# Fitting a minibinder to YcgZ, side chain by side chain

How does a small protein cover a greasy patch that is bordered by charges? The site on YcgZ, a two-component-system connector protein from Enterobacterales, mixes valines and leucines with glutamates, arginines and exposed loop backbone. Burying the nonpolar groups is generally favorable, but a polar group stripped of water needs a new partner.

The target sequence is: MRQNKHDGLSPETSPSLYTQGFSKEETMGRVVVEILEAGRNLNRKALCSKLLNRVESAGSEEEEKHYMKLIRLVLERDS

The starting design, an 85-residue minibinder, is: HMTKKERMEAIFKLLENVLRQIKINIDGYFKEAKSEEEKKEVYKLMGLFYKGMKVVIKKAPITEKDKEELIKLLRKVFKEVLEAN

In silico complex, binder last:
């Protein structure tokens, strides 16, 4: 998982052991909150935009595949 | 400068509103779905949203009581969507 520089990690914890390998579930939940907190509709364009930004910031091939899988799932609804 | 209590209340209200907006958006997806394949994809998306919000709520910096209330609302929202569709 890519980390925001100021996501509230504390020096008193060992966050580096827990910040890698975010689940698909956590990623989708965080993306949903980001979109709706901004007052935007939860639509495919918004979901894909957020996930693509995360692909660009991915720190590993595993992370990149994770976000791409979610994008593919969201885009399956084209007509 | 917000107090710890005020931050927790703000986070609770944010997540509560997010859950209510998810219901509105999923109901819209079902209204737009025209085929069984499209409905099947909406159900998959519902599953991802449900599991994602459950994780976000459990990790949120709020009281355990507030987490229990939000999980209850999460289940209610998704149950209502399933019963309507």
């Amino acid at each position: 998982m890519r980390q925001n520089k100021h996501d509230g990690l504390s020096p008193e914890t060992s966050p580096s052991l827990y910040t890698q390998g975010f689940s698909k579930e956590e990623t989708m939940g965080r993306v949903v909150v980001e979109i709706l907190e901004a007052g935007r509709n939860l639509n495919r364009k918004a979901l894909c935009s957020k996930l693509l930004n995360r692909v660009e910031s991915a720190g590993s091939e595993e992370e990149e595949k994770h976000y791409m899988k979610l994008i593919r799932l969201v885009l399956e609804r084209d007509s | 400068h917000m107090t710890k209590k005020e931050r927790m209340e703000a986070i609770f209200k944010l997540l509560e509103n997010v859950l209510r907006q998810i219901k509105i958006n999923i109901d819209g997806y079902f209204k737009e779905a025209k085929s069984e394949e499209e409905k099947k994809e909406v159900y998959k998306l519902m599953g991802l949203f449900y599991k994602g919000m459950k994780v976000v709520i459990k990790k949120a910096p709020i009281t355990e009581k507030d987490k229990e209330e939000l999980i209850k609302l999460l289940r209610k929202v998704f149950k209502e969507v399933l019963e309507a569709n």

The binder meets the site with its first two helices. Every structure and every effect on binding described here is computed, not measured. Each variant is made from, and compared with, the best design so far, called the current lead.

## 1. Glu41Asp

What happens when Glu41Asp shortens an acidic side chain in the binder's second helix? The result is a predicted gain in binding. The glutamate rests against target Arg77, whereas the aspartate lies near target Glu76. Neighboring negative charges usually repel, so these contacts do not explain the gain. Asp41 is carried forward.

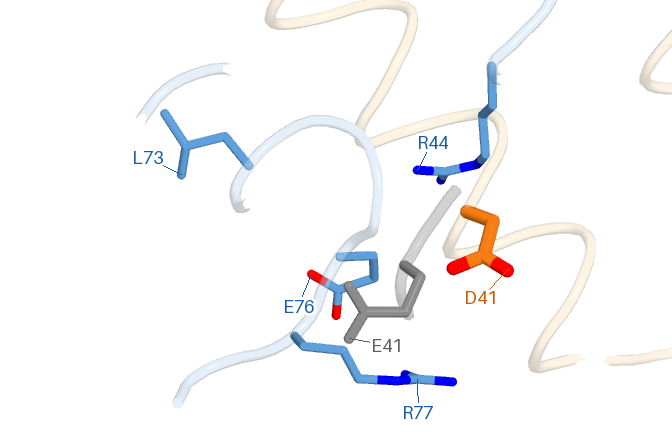
Glu41Asp is shown with the old side chain in gray, the new one in orange, and target Arg44, Leu73, Glu76 and Arg77 in blue. The close-ups each come from a single predicted structure, whose polar contacts are dashed; the text goes by what most predictions agree on, which may be fewer bonds.

## 2. Gly52Arg and Ala60Tyr

How does the binder fare with Gly52Arg in its second helix and Ala60Tyr in a loop? Together they are predicted to diminish binding sharply. Gly52 only grazes target Glu25 and Gly29, and Ala60 has no consistent partner. With both enlarged, the binder cannot be placed reliably. Arginine may lack room where glycine sits, but neither change is tested alone. Both are dropped.

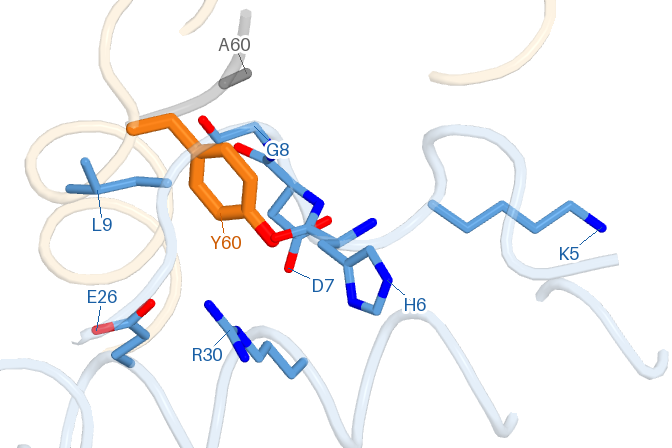
Ala60Tyr, with the variant overlaid on the earlier pose, appears beside target Lys5, His6, Asp7, Gly8, Leu9, Glu26 and Arg30.

## 3. Leu14Phe

What does Leu14Phe, which adds a ring to the binder's first helix, do? It brings a large predicted loss. Leucine lies against target Glu37, while phenylalanine leaves the complex without a convincing arrangement. Both are hydrophobic, so the ring's size or rigid shape is the likelier problem. Leu14 stays.

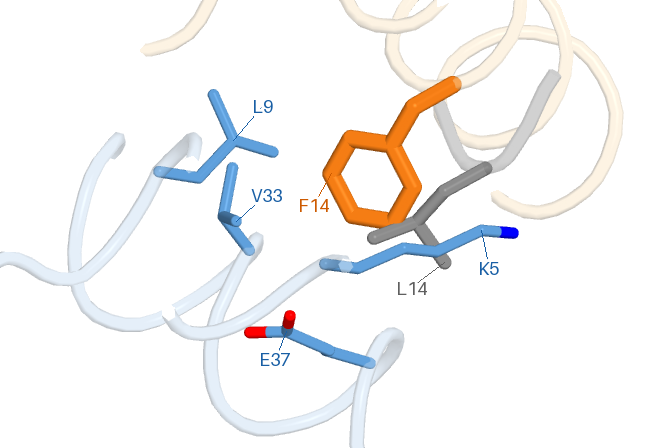
Leu14Phe is shown with target Lys5, Leu9, Val33 and Glu37.

## 4. Lys51Pro

What follows when Lys51Pro puts proline into the binder's second helix? This change is predicted to boost binding. Proline touches target Glu25, as lysine does, and elsewhere binder Tyr29 gains packing against target Leu42. Proline often bends a helix and might adjust the fit here, though its own contact offers no clear explanation. The variant becomes the current lead.

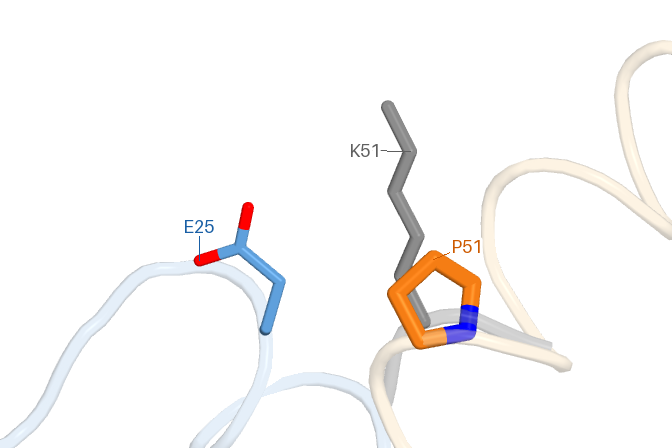
Lys51Pro appears next to target Glu25.

## 5. Tyr29Trp

Does Tyr29Trp, a larger ring in the binder's first helix, make a difference? Predicted binding is essentially unchanged. Tyrosine hydrogen-bonds to the backbone of target Leu42 and Asn43 and lies against both residues. Tryptophan keeps that packing and the Leu42 bond, plausibly because its ring NH can stand in for the hydroxyl. Elsewhere, binder Lys40 gains a salt bridge to target Asp78, while binder Leu48 parts from target Val74. The current lead keeps tyrosine.

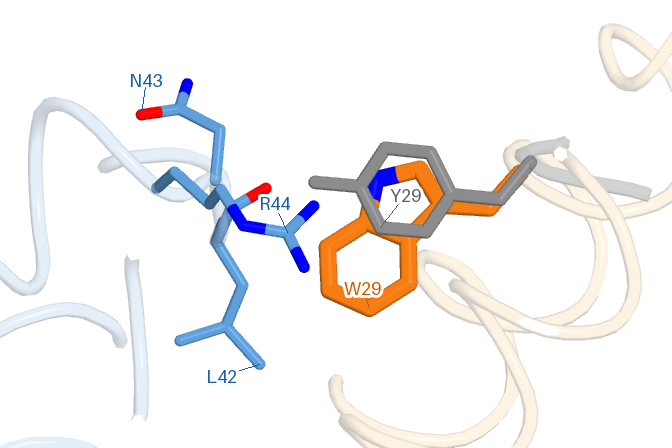
Tyr29Trp is drawn with target Leu42, Asn43 and Arg44.

## 6. Val18Trp

How does the binder's first helix take Val18Trp? A large predicted loss follows. Valine nestles against target Val33 and Leu36, and tryptophan touches both as well as Glu37. However, binder Leu14, Gln21 and Ile22 lose their respective contacts with target Glu37, Leu36 and Val32. The bulky ring seems to prop the helix away from the surface, extending its own reach at its neighbors' expense. Val18 remains.

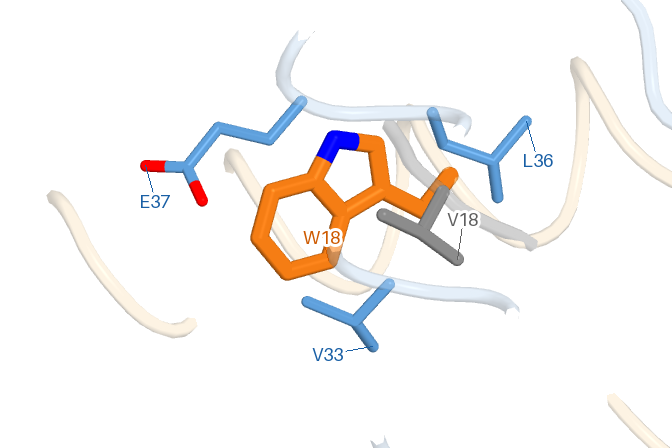
Val18Trp is shown beside target Val33, Leu36 and Glu37.

## 7. Met53Glu

What if Met53Glu adds a charge to the binder's second helix? Binding is predicted to diminish greatly. Methionine covers target Val32 and Val33, and with glutamate no dependable pose emerges. The probable cost is burying a carboxylate against side chains that offer neither an opposite charge nor a hydrogen bond. Methionine is kept.

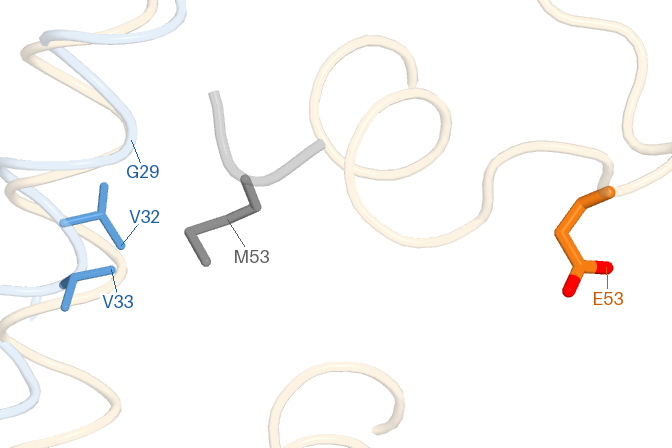
Met53Glu, with the variant overlaid on the earlier pose, is shown with target Gly29, Val32 and Val33.

## 8. Lys44His

What comes of Lys44His in the binder's second helix? It yields a predicted gain. Lysine hydrogen-bonds to the backbone of target Leu73 and Glu76 and forms a salt bridge with Glu76, but also sits near the target's positive Arg44. Histidine keeps the backbone bonds, gives up the salt bridge and adds a hydrogen bond to target Asp78. Being mostly neutral, it may ease the repulsion from Arg44. Although binder Tyr29 loses touch with target Asn43, His44 joins the current lead.

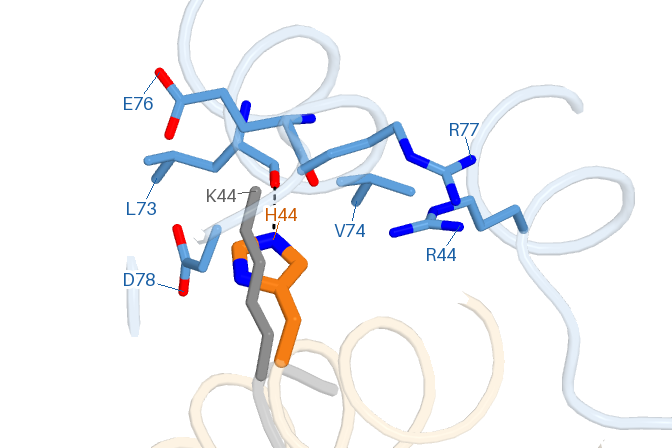
Lys44His appears among target Arg44, Leu73, Val74, Glu76, Arg77 and Asp78.

## 9. Asn17Arg

Does Asn17Arg, in the binder's first helix, alter the picture? It is predicted to boost binding. Neither side chain holds a steady contact with the target, so the contacts leave this result unexplained. Arginine generally suits a helix better than asparagine does, which could help indirectly. Arg17 is carried forward.

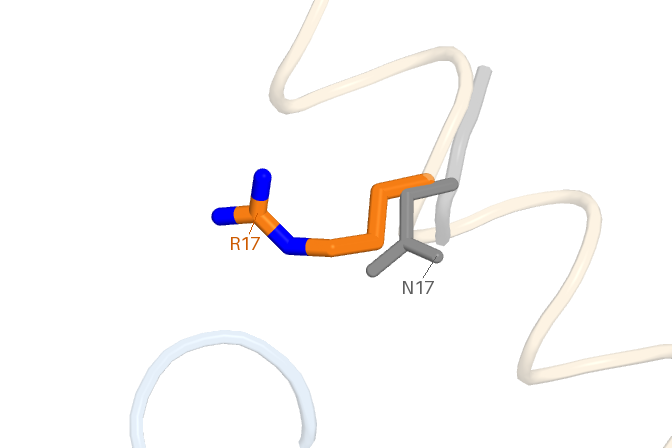
Asn17Arg is shown with no target residue near enough to draw.

## 10. Tyr29Phe

What happens when Tyr29Phe removes a hydroxyl from the binder's first helix? The variant shows a predicted loss. Phenylalanine rests against target Leu42 and Asn43 but cannot make tyrosine's hydrogen bond to the Leu42 backbone. Taken with the tryptophan variant, this suggests that an aromatic ring here does better when it carries a hydrogen-bond donor. The change is set aside.

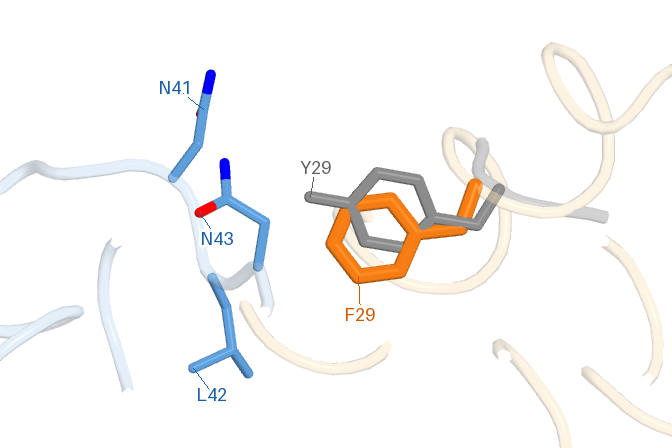
Tyr29Phe is drawn beside target Asn41, Leu42 and Asn43.

## 11. Gln21Leu

How does Gln21Leu, a polar-to-nonpolar change in the binder's first helix, compare? Predicted binding holds about level. Both side chains lean on target Leu36, so this contact apparently does not depend on the amide, and extra hydrophobicity adds little. The current lead retains Gln21.

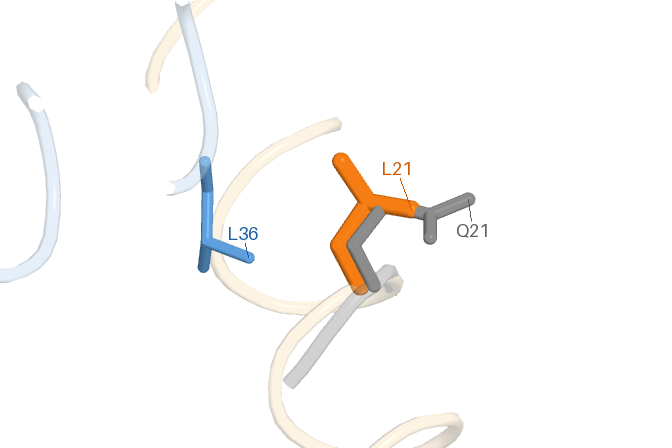
Gln21Leu appears with target Leu36.

## 12. His44Lys

What if His44Lys returns lysine to the binder's second helix? The reversal is predicted to diminish binding. In the current lead, histidine hydrogen-bonds to the backbone of target Leu73 and lies against Glu76. Lysine now merely brushes target Arg44, Glu76 and Arg77, although binder Asp41 gains contact with Arg77. The comparison favors histidine in both directions, perhaps because its compact ring settles more readily beside the target's arginines. His44 stays.

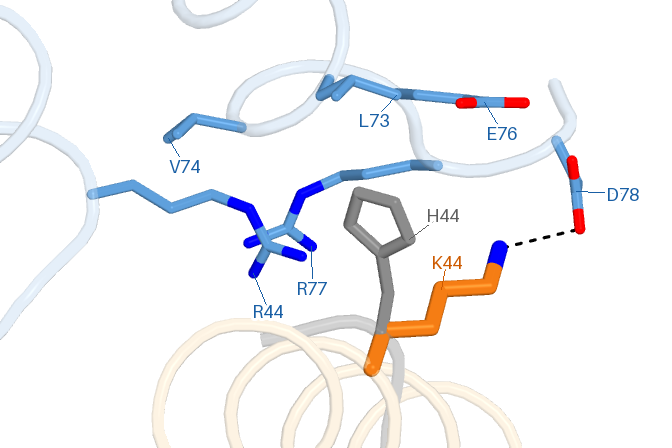
His44Lys is shown among target Arg44, Leu73, Val74, Glu76, Arg77 and Asp78.

## 13. Asn25Leu

What is the effect of Asn25Leu in the binder's first helix? The predicted loss is large. Asparagine both touches target Leu42 and hydrogen-bonds to its backbone, whereas the leucine variant finds no well-defined position on the target. Leucine is similar in size but has no amide, so it may leave that backbone without a polar partner. Asn25 is retained.

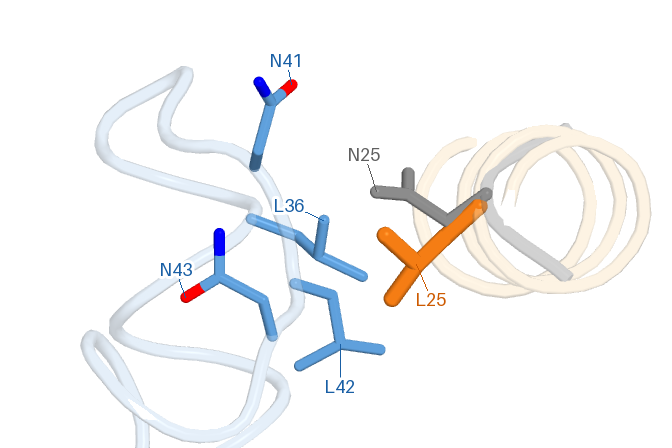
Asn25Leu, with the variant overlaid on the earlier pose, appears with target Leu36, Asn41, Leu42 and Asn43.

## 14. Leu45Tyr

Where does Leu45Tyr, in the binder's second helix, leave the design? It produces a predicted loss. Leucine contacts target Arg44. Tyrosine also reaches target Leu47 and Val74, and hydrogen-bonds to Arg44 and the Val74 backbone. Meanwhile, binder Asp41 loses its packing against Arg44. That disturbance, or the cost of fitting the ring, may outweigh the added contacts. The current lead is unchanged.

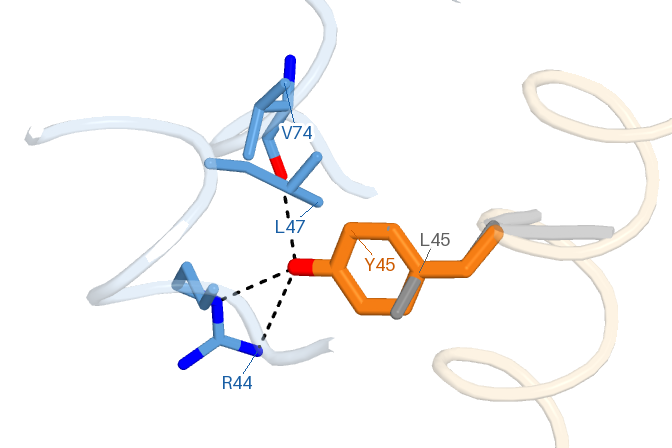
Leu45Tyr is drawn with target Arg44, Leu47 and Val74.

## 15. Asn25Phe

How does Asn25Phe play out in the binder's first helix? It is predicted to diminish binding severely. Phenylalanine spreads over target Leu42, Asn43, Arg44 and Leu47, but asparagine's bond to the Leu42 backbone is gone and the binder shifts. Binder Leu14 and Arg17 now meet target Leu36, while binder Ile22 leaves it and binder Tyr29 loses its hold on target Leu42. Both nonpolar replacements fare badly, suggesting that the amide helps set the binder's position. Asn25 stays.

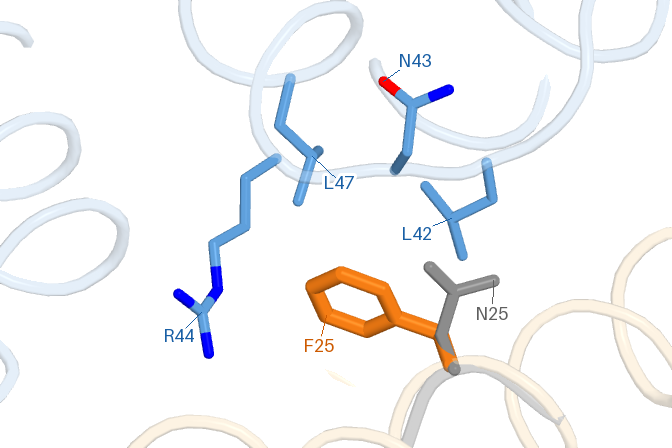
Asn25Phe, with the old binder overlaid on the new pose, is shown with target Leu42, Asn43, Arg44 and Leu47.

## 16. Tyr29Leu and Phe49Val

What happens when Tyr29Leu and Phe49Val remove a ring from each of the binder's first two helices? The pair gives a predicted gain. Leu29 touches target Asn43, giving up tyrosine's packing and hydrogen bond at Leu42. Val49 keeps phenylalanine's contact with target Val32 but not those with Leu42 and Leu47.

Elsewhere, binder Arg17 forms a salt bridge with target Glu37, binder Val18 trades target Leu36 for Glu37, and the binder's own Glu37 meets target Arg77. Binder Leu45 and Leu48 lose contact with target Arg44 and Met28, respectively. Smaller side chains may let the helices reseat, offsetting the lost hydrogen bond, but neither change can be credited alone. Both are kept.

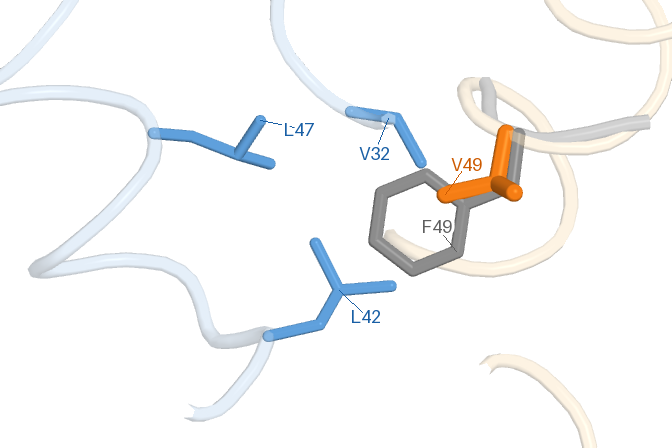
Phe49Val appears beside target Val32, Leu42 and Leu47.

## What YcgZ asks of a binder

The best design overall carries Asn17Arg, Tyr29Leu, Glu41Asp, Lys44His, Phe49Val and Lys51Pro. It shows a large predicted gain over the start, with a confidently modelled interface.

Its sequence is: HMTKKERMEAIFKLLERVLRQIKINIDGLFKEAKSEEEKKDVYHLMGLVYPGMKVVIKKAPITEKDKEELIKLLRKVFKEVLEAN

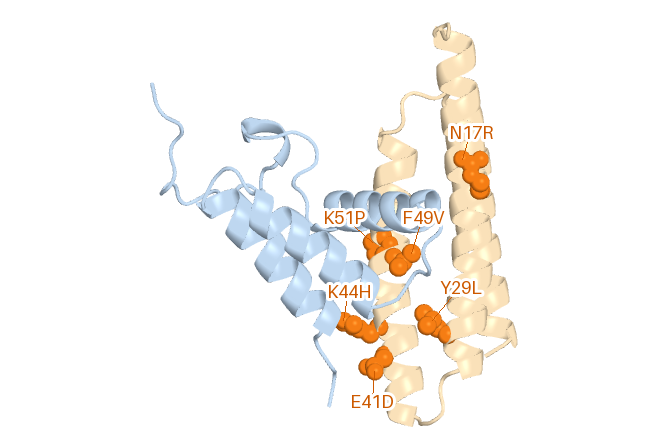
The whole final complex is shown with the target in pale blue, the binder in pale orange, and side chains that differ from the start as orange spheres.

The predictions favor moderately sized nonpolar side chains along the target helix that bears Val32, Val33 and Leu36. Binder Leu14, Val18, Ile22, Val49, Met53 and Val56 supply them, while position 21 accepts glutamine or leucine. Exposed target backbone appears to want well-placed hydrogen bonds: binder Asn25 serves target Leu42, and binder His44 serves target Leu73 and Glu76.

Around these contacts, the favored design pairs opposite charges. Binder Arg17 and Lys59 meet target Glu37 and Glu26, respectively, binder Asp41 bridges target Arg44 and Arg77, and binder Glu37 also pairs with Arg77. Proline is preferred to lysine at binder position 51, and Leu29 and Val49 are supported only as a pair.

On the binder, the predictions argue against the larger rings tried at positions 14, 18 and 45, a negative charge at 53, nonpolar replacements at 25, lysine at 44, phenylalanine alone at 29, and Arg52 combined with Tyr60. They favor a side chain that fits alongside its neighbors over one that simply touches more of the target.